Designing a minibinder against a HicB-like antitoxin

How can a small helical protein cover a nonpolar patch that is ringed by acidic side chains? This site poses that problem: burying leucine, valine and methionine excludes water, but the neighbouring carboxylates need solvent or polar partners. The target is a HicB-like antitoxin domain-containing protein from Coriobacteriales, and the binder has 91 residues. All structures and effects on binding described here are computed, not measured.

Target sequence: MRCTHPAIFEKNELGGYSIHFPDLPECYTDGDSFEDVIEMASEAMELVVESYVDNGRPLPLPSLDCNPPEGKRLVYITSICAASGTA

Starting binder sequence: HKEEEKKEEEEEEDEQLLAELRKFIKGLLDVAADILREGKYDSDDFERMWEYVSSEIDSYYKKARSPKVRKRIKRLEKTFMNFFRHVLKKR

Folding the sequences together gives this model.
């Protein structure tokens, strides 16, 4: 199944980019380029979502009306998540 | 053909390593979720756990053949580290 969540994208001090998820505070990564950061964010989100499902935690609904902090950008990350609905 | 087969085998082994590492990290995320939920954590215990986890991740890194996969392993390590730092900040 597919999961989509907003993420906050920004430049980091190492000359690359960082991304974190307001709805998934455990989910953070960085990368050297936009493409790298998106790929890593997708992978990290998949891991975190699987953790929520495994622990019976309700997965937070994606925040569709996020306003990124000044100087940062909003991106939406989609991953193929291991849905608990397949038995 | 011989070089092509070797390259394909190395990529399969690297993808297997990544899958195993992701499974290992997912198990650690489950521990982090419990810590967040219960609010029980100890910075000394966390550092000991981190030493163990760092050693395990390094073993995956040493086994990886592709620089691309090695970079991904280091990114996963950094993601996990920041994840646990975030958990600590929630004390």
């Amino acid at each position: 199944m597919r999961c989509t969540h907003p993420a906050i994208f920004e430049k980091n001090e190492l000359g690359g980019y960082s991304i974190h998820f307001p709805d998934l505070p455990e989910c953070y990564t960085d990368g050297d380029s936009f493409e790298d950061v998106i790929e890593m964010a997708s992978e990290a989100m998949e891991l975190v979502v699987e953790s929520y499902v495994d622990n019976g935690r309700p997965l937070p609904l994606p925040s569709l009306d996020c306003n990124p902090p000044e100087g940062k950008r909003l991106v939406y990350i989609t991953s193929i998540c291991a849905a608990s609905g397949t038995a | 053909h011989k070089e092509e087969e070797k390259k394909e085998e190395e990529e399969e082994e690297d993808e297997q390593l990544l899958a195993e590492l992701r499974k290992f990290i997912k198990g650690l995320l489950d521990v982090a979720a419990d810590i967040l939920r219960e609010g029980k954590y100890d910075s000394d215990d966390f550092e000991r756990m981190w030493e163990y986890v760092s050693s395990e991740i390094d073993s995956y890194y040493k086994k990886a053949r592709s620089p691309k996969v090695r970079k991904r392993i280091k990114r996963l390590e950094k993601t996990f580290m920041n994840f646990f730092r975030h958990v600590l900040k929630k004390r």

The binder meets the target through helices 1 and 3. Helix 1 lies across the target's helical Leu47, Val48 and Ser51, while helix 3 runs past target Met40 and Ala44 to the strand carrying Tyr28, Thr29 and Asp30. Each variant is compared with the parent sequence, the best design up to that point.

1. The first variant changes Thr79 to Ile and Asn82 to Asp in helix 3, where the old residues touch target Ala44 and Tyr28, respectively. Applied to this binder, the pair is predicted to benefit binding, and it becomes the parent sequence. Ile79 spreads across target Met40, Glu43, Ala44 and Leu47. Asp82 adds a hydrogen bond to target Thr29, although it sits near the like-charged target Asp30. Fuller nonpolar burial and the new bond may both contribute.

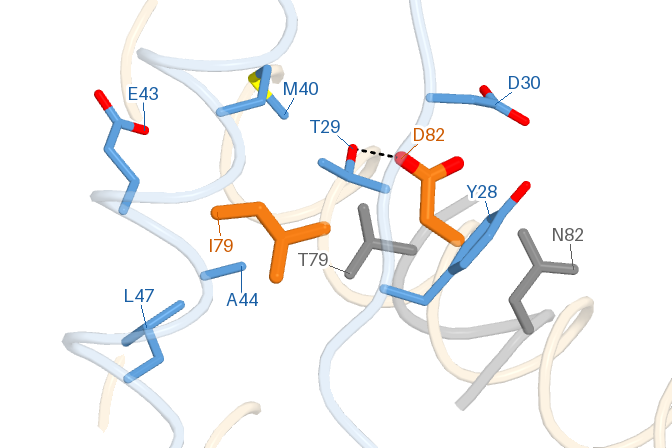
Thr79 to Ile and Asn82 to Asp near target Tyr28, Thr29, Met40 and Ala44, with old side chains gray, new ones orange and target residues blue. Throughout, dashed lines are the polar contacts of just the one model drawn; the text counts only contacts that most of the models share.

2. Next come Ala33 to Gly, Arg65 to Lys and His86 to Tyr. Ala33 touches target Glu26, Arg65 lies in a loop away from the interface, and His86 meets target Tyr28 and hydrogen-bonds to the backbone of target Pro25. If these substitutions are introduced, the predicted verdict is little change, so the parent stays. Gly33 only grazes the target, Lys65 stays clear, and Tyr86 keeps the Tyr28 contact without the hydrogen bond, suggesting that bond is dispensable.

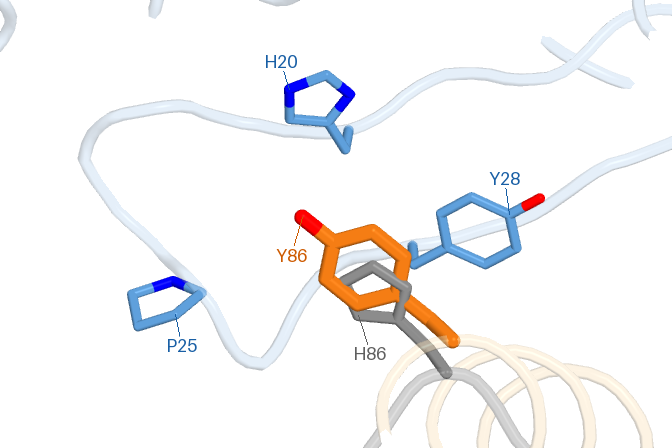
His86 to Tyr, with target His20, Pro25 and Tyr28.

3. Ala32 to Leu in helix 1 and Phe84 to Val in helix 3 replace residues that have no lasting contact with the target. With both in place, the binder is predicted to outperform the parent sequence, and they are carried forward. Neither new residue engages the target, but binder Leu29 gains target Ser51, and binder Asp30 settles against target Asn55. Direct contacts do not explain the gain; the binder's helices may fit together differently.

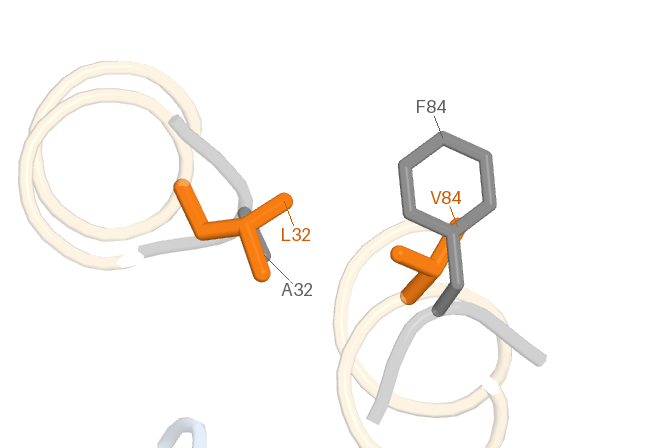
Ala32 to Leu and Phe84 to Val, with no target residue close enough to be drawn.

4. Asp82 to Gln alters the residue that lies against target Tyr28 and Thr29, close to the charge of target Asp30. This variant is expected to bind about as strongly as the parent sequence and is set aside. Gln82 removes the charge conflict and hydrogen-bonds to target Asp30, but binder Lys78 loses its salt bridge and hydrogen bond to that same residue. The gains and losses plausibly cancel.

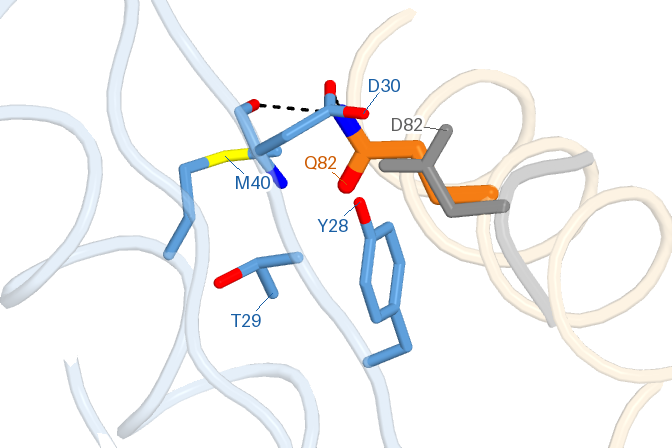
Asp82 to Gln, with target Tyr28, Thr29, Asp30 and Met40.

5. Leu29, in helix 1, rests on target Leu47, Val48 and Ser51. Leu29 to Phe: a worse binder by prediction, and the parent stands. The ring still reaches Leu47 and Val48 but loses Ser51, and the salt bridge from binder Asp34 to target Arg57 disappears. A broad, rigid ring probably fits this spot poorly and displaces its neighbours.

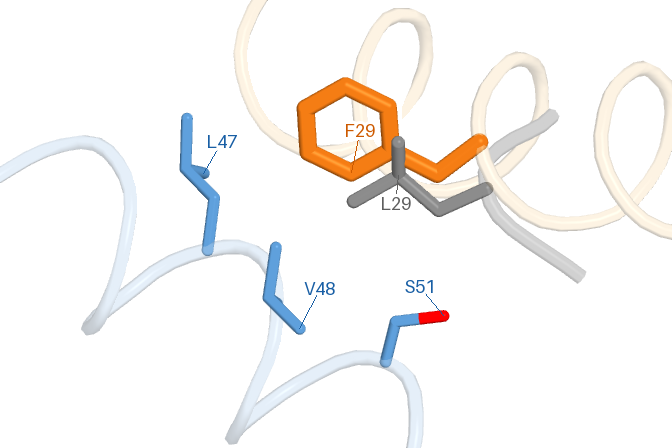
Leu29 to Phe, with target Leu47, Val48 and Ser51.

6. This variant combines Arg37 to Ile, Arg75 to Leu and Phe83 to Tyr. Arg37 sits near the like-charged target Arg57; Arg75 forms salt bridges with target Asp36, Glu39 and Glu43; Phe83 covers target Cys27, Tyr28, Ala44 and Val48. Applied together, the substitutions are predicted to be strongly detrimental and are discarded. Ile37 makes no lasting contact, Leu75 touches target Glu39 and Met40 without pairing any charge, and Tyr83 meets only target Glu26. Lost salt bridges and a hydroxyl unsuited to a nonpolar pocket are both plausible causes.

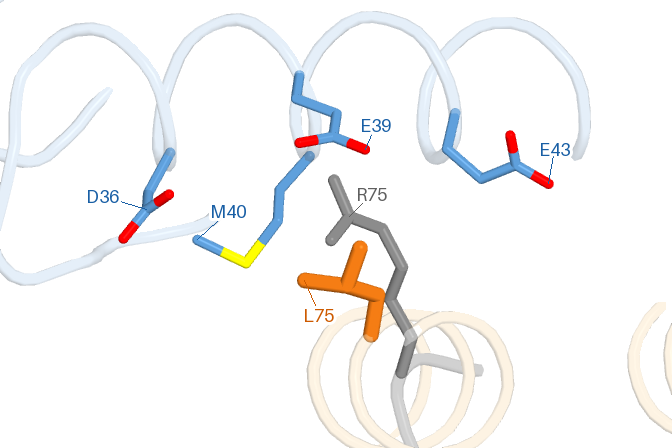
Arg75 to Leu, with target Asp36, Glu39, Met40 and Glu43.

7. Arg37 to Asp reverses the charge of the helix 1 residue next to target Arg57. If it is introduced, the computed verdict is essentially no change, and the parent is retained. Asp37 does turn a repulsion into a salt bridge with Arg57. At the edge of an interface, water probably screens such charges enough that the exchange counts for little.

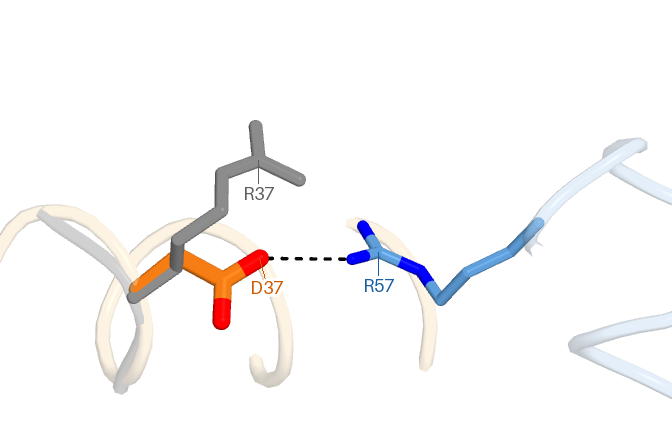
Arg37 to Asp, with target Arg57.

8. Leu29 to Ile returns to the position facing target Leu47, Val48 and Ser51. With Ile29 in place, the binder is predicted to outperform the parent sequence and replaces it. Ile29 touches the same residues, while binder Ala33 gains target Arg57 and binder Phe83 regains target Glu26. Leucine and isoleucine are isomers, so shape is the likely explanation: branching nearer the backbone may seat helix 1 more snugly.

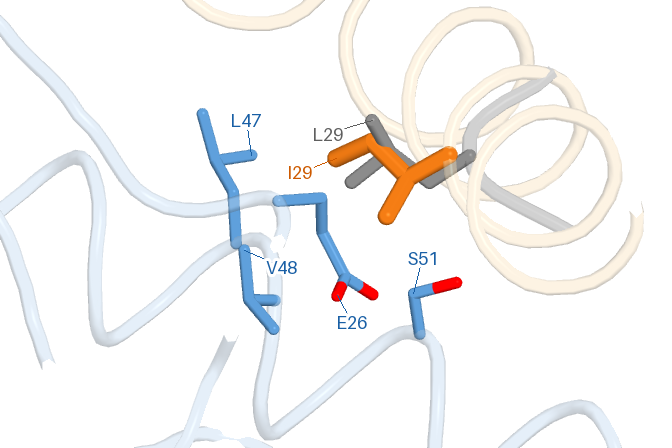
Leu29 to Ile, with target Glu26, Leu47, Val48 and Ser51.

9. Lys26 to Asn is paired with Phe83 to Trp. Lys26, in helix 1, forms salt bridges with target Glu50 and Asp54, and Phe83 nestles among target Glu26, Cys27, Tyr28, Ala44 and Val48. The variant is predicted to bind far less strongly than the parent sequence and is dropped. Asn26 hydrogen-bonds to target Ser51 and Asp54 but supplies no charge, while Trp83 contacts only target Glu26. Either the missing salt bridges or a ring too large for the pocket could be responsible.

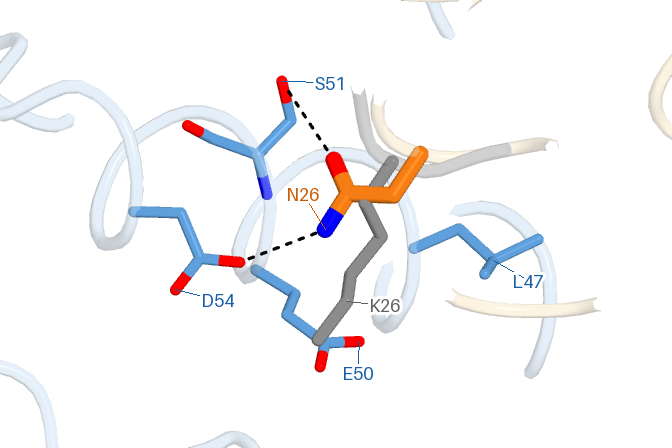
Lys26 to Asn, with target Leu47, Glu50, Ser51 and Asp54.

10. Binder Leu36 leans on the target's loop at Pro25 and Glu26, and binder Asp82 hydrogen-bonds to target Thr29 and the backbone of target Asp30. Leu36 to Asn with Asp82 to Trp: a much worse binder in the model, so neither is kept. Asn36 leaves the loop, and Trp82 lies along the strand without those hydrogen bonds. Helix 1 also loses contacts with target Leu47, Val48 and Ser51, which suggests a general loosening that cannot be assigned to one substitution.

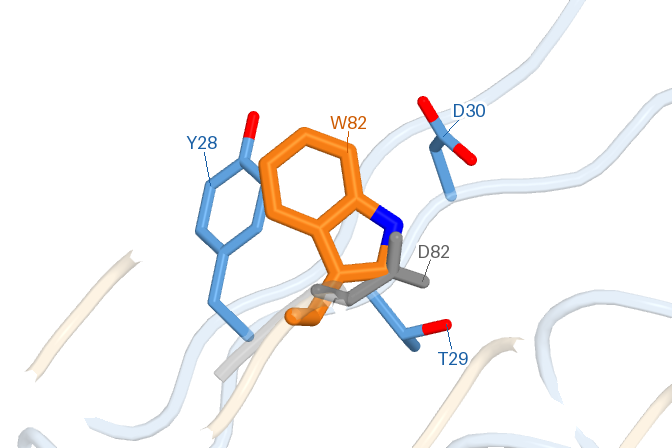
Asp82 to Trp, with target Tyr28, Thr29 and Asp30.

11. Ile29 to Leu restores the original residue over target Leu47, Val48 and Ser51, while Leu36 to Met alters the contact with target Pro25 and Glu26. Applied to this binder, the pair is predicted to be detrimental, leaving the parent unchanged. Leu29 keeps the same partners, Met36 retains only Pro25, and the contacts that binder Ala33 and Phe83 gained in variant 8 vanish. This fits a preference for Ile29, though Met36 may share the cost.

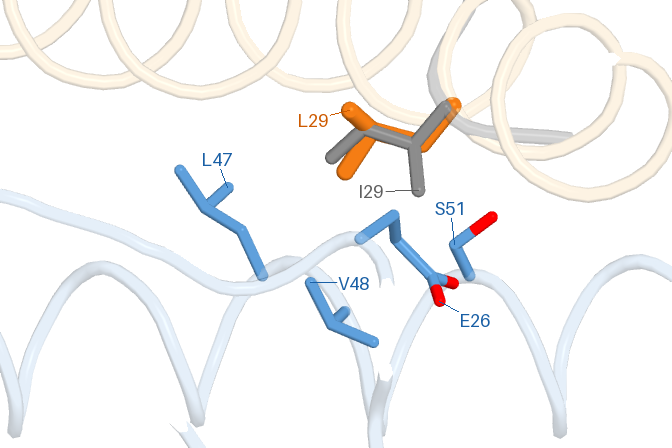
Ile29 to Leu, with target Glu26, Leu47, Val48 and Ser51.

12. Phe83 to Met and Val87 to His both lie in helix 3, where Phe83 occupies the pocket by target Ala44 and Val48 and Val87 touches target Glu26. If both are introduced, the expected verdict is about the same binding, and the parent remains. Met83 keeps the pocket contacts apart from target Tyr28, probably because it is flexible and nonpolar. His87 hydrogen-bonds to the backbone of target Pro25 and Glu26, but binder His86 loses its own bond to Pro25, so the histidines may simply trade roles.

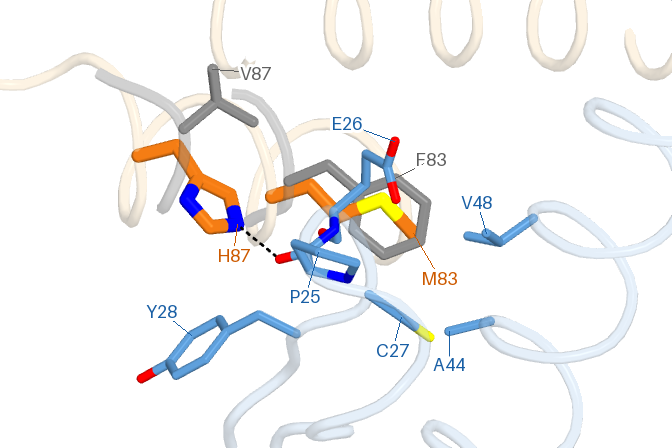
Phe83 to Met and Val87 to His, with target Pro25, Glu26, Cys27, Tyr28, Ala44 and Val48.

13. Ala33 to Val and Leu76 to Ser replace residues touching target Arg57 and Leu47, respectively. With these in place, the binder is predicted to fall far short of the parent sequence, which is kept. Val33 only brushes Arg57, Ser76 gives up Leu47, and binder Lys26 and Ile29 lose contact with target Ser51. Serine is polar and a poor helix former, so it may unsettle the binder here, but the contacts do not establish the cause.

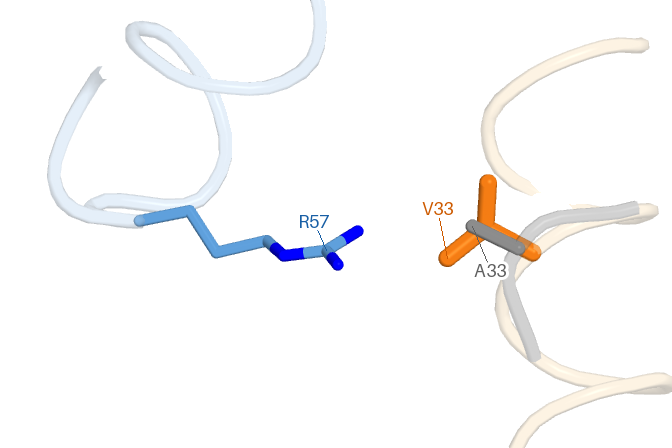
Ala33 to Val beside target Arg57, with the old binder laid onto the new pose.

14. This variant changes Glu12 to Arg, Phe83 to Met and Lys89 to Arg. Of the old residues, only Phe83 holds the target, from Glu26 through Tyr28 and at Ala44 and Val48. The variant is predicted to bind more strongly than the parent sequence and takes its place. Met83 now touches just target Ala44 and Val48, Arg89 skims target Tyr28, and Arg12 stays clear. These contacts do not account for the gain. Added positive charge may suit the acidic target, and variant 12 cautions against crediting methionine alone.

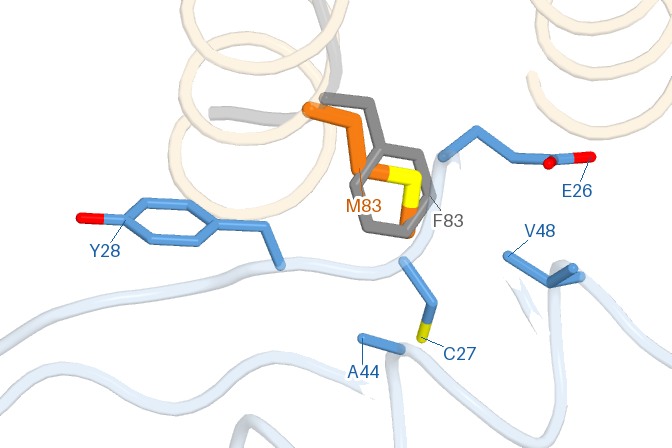
Phe83 to Met, with target Glu26, Cys27, Tyr28, Ala44 and Val48.

15. Binder Leu76 touches target Leu47, while binder His86 meets target Pro25, Glu26 and Tyr28. Leu76 to Ala with His86 to Trp: no appreciable change in predicted binding, so the parent stays. Ala76 loses Leu47, but binder Ile25 picks up that contact. Trp86 keeps the histidine's partners and adds target His20, suggesting room for a large ring. Losing Leu76 therefore seems insufficient by itself to explain variant 13.

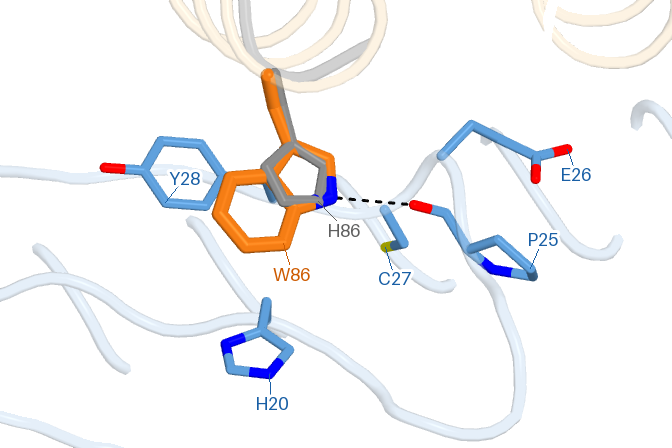
His86 to Trp, with target His20, Pro25, Glu26, Cys27 and Tyr28.

16. Arg22 to Lys, Lys26 to Arg and Ala33 to Val all fall in helix 1. Arg22 pairs with target Glu46 and Glu50, Lys26 with target Glu50 and Asp54, and Ala33 touches target Arg57. Applied together, they are predicted to be roughly neutral and are not adopted. Lys22 loses its salt bridges, Arg26 preserves those of the lysine, and Val33 contacts target Glu26, Tyr52 and Arg57. Valine can apparently fit here, so the large loss in variant 13 may depend on Ser76 or on that particular combination.

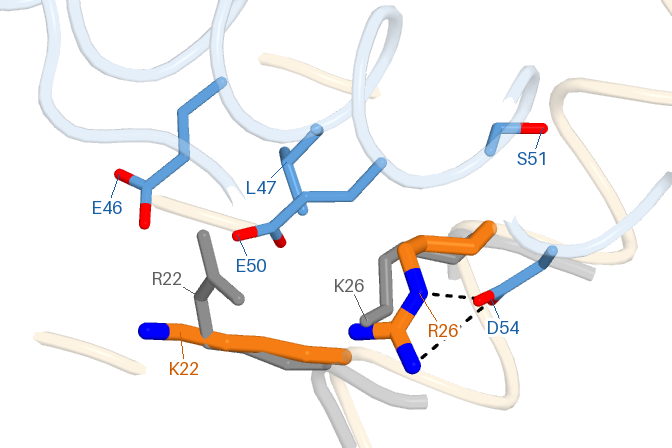
Lys26 to Arg and Arg22 to Lys, with target Glu46, Leu47, Glu50, Ser51 and Asp54.

The best design overall is variant 14, which carries Arg12, Ile29, Leu32, Ile79, Asp82, Met83, Val84 and Arg89. It is predicted to bind far better than the starting design, and its interface is modelled with confidence.

Final binder sequence: HKEEEKKEEEEREDEQLLAELRKFIKGLIDVLADILREGKYDSDDFERMWEYVSSEIDSYYKKARSPKVRKRIKRLEKIFMDMVRHVLRKR

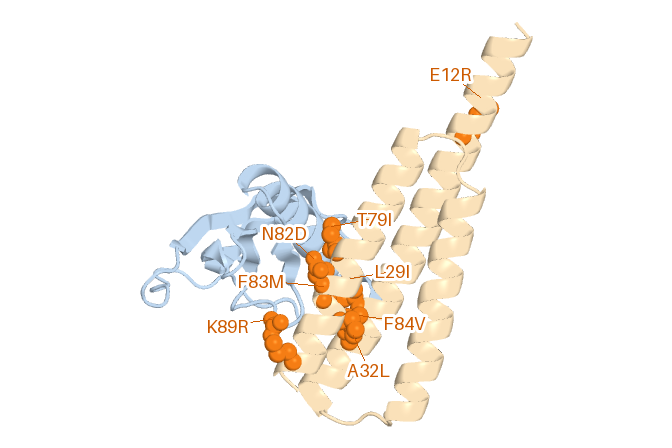
The final complex, with the target pale blue, the binder pale orange and side chains that differ from the start as orange spheres.

For this target, the predictions favor a closely fitted nonpolar centre. Binder position 29 does best with isoleucine over target Leu47 and Val48, ahead of leucine and phenylalanine. Ile79 covers target Met40 and Ala44, and position 83 takes methionine or phenylalanine against target Ala44 and Val48. Leu36 covers the target's Pro25 loop, and the Leu32 and Val84 pair appears to help from behind the interface.

Around that centre, the predictions favor long, positive side chains: binder Arg75 facing target Asp36, Glu39 and Glu43, and lysine or arginine at binder position 26 facing target Glu50 and Asp54. Position 82 suits a hydrogen-bonding residue, aspartate or glutamine, beside the target's strand. Position 86 tolerates several aromatic rings, and charge reversal at 37 brings no clear predicted gain. Treat with caution tyrosine or tryptophan at 83, tryptophan at 82, asparagine at 36, serine at 76, and loss of charge at 26 or 75. Each appears in a variant predicted to bind far worse, though always alongside another substitution.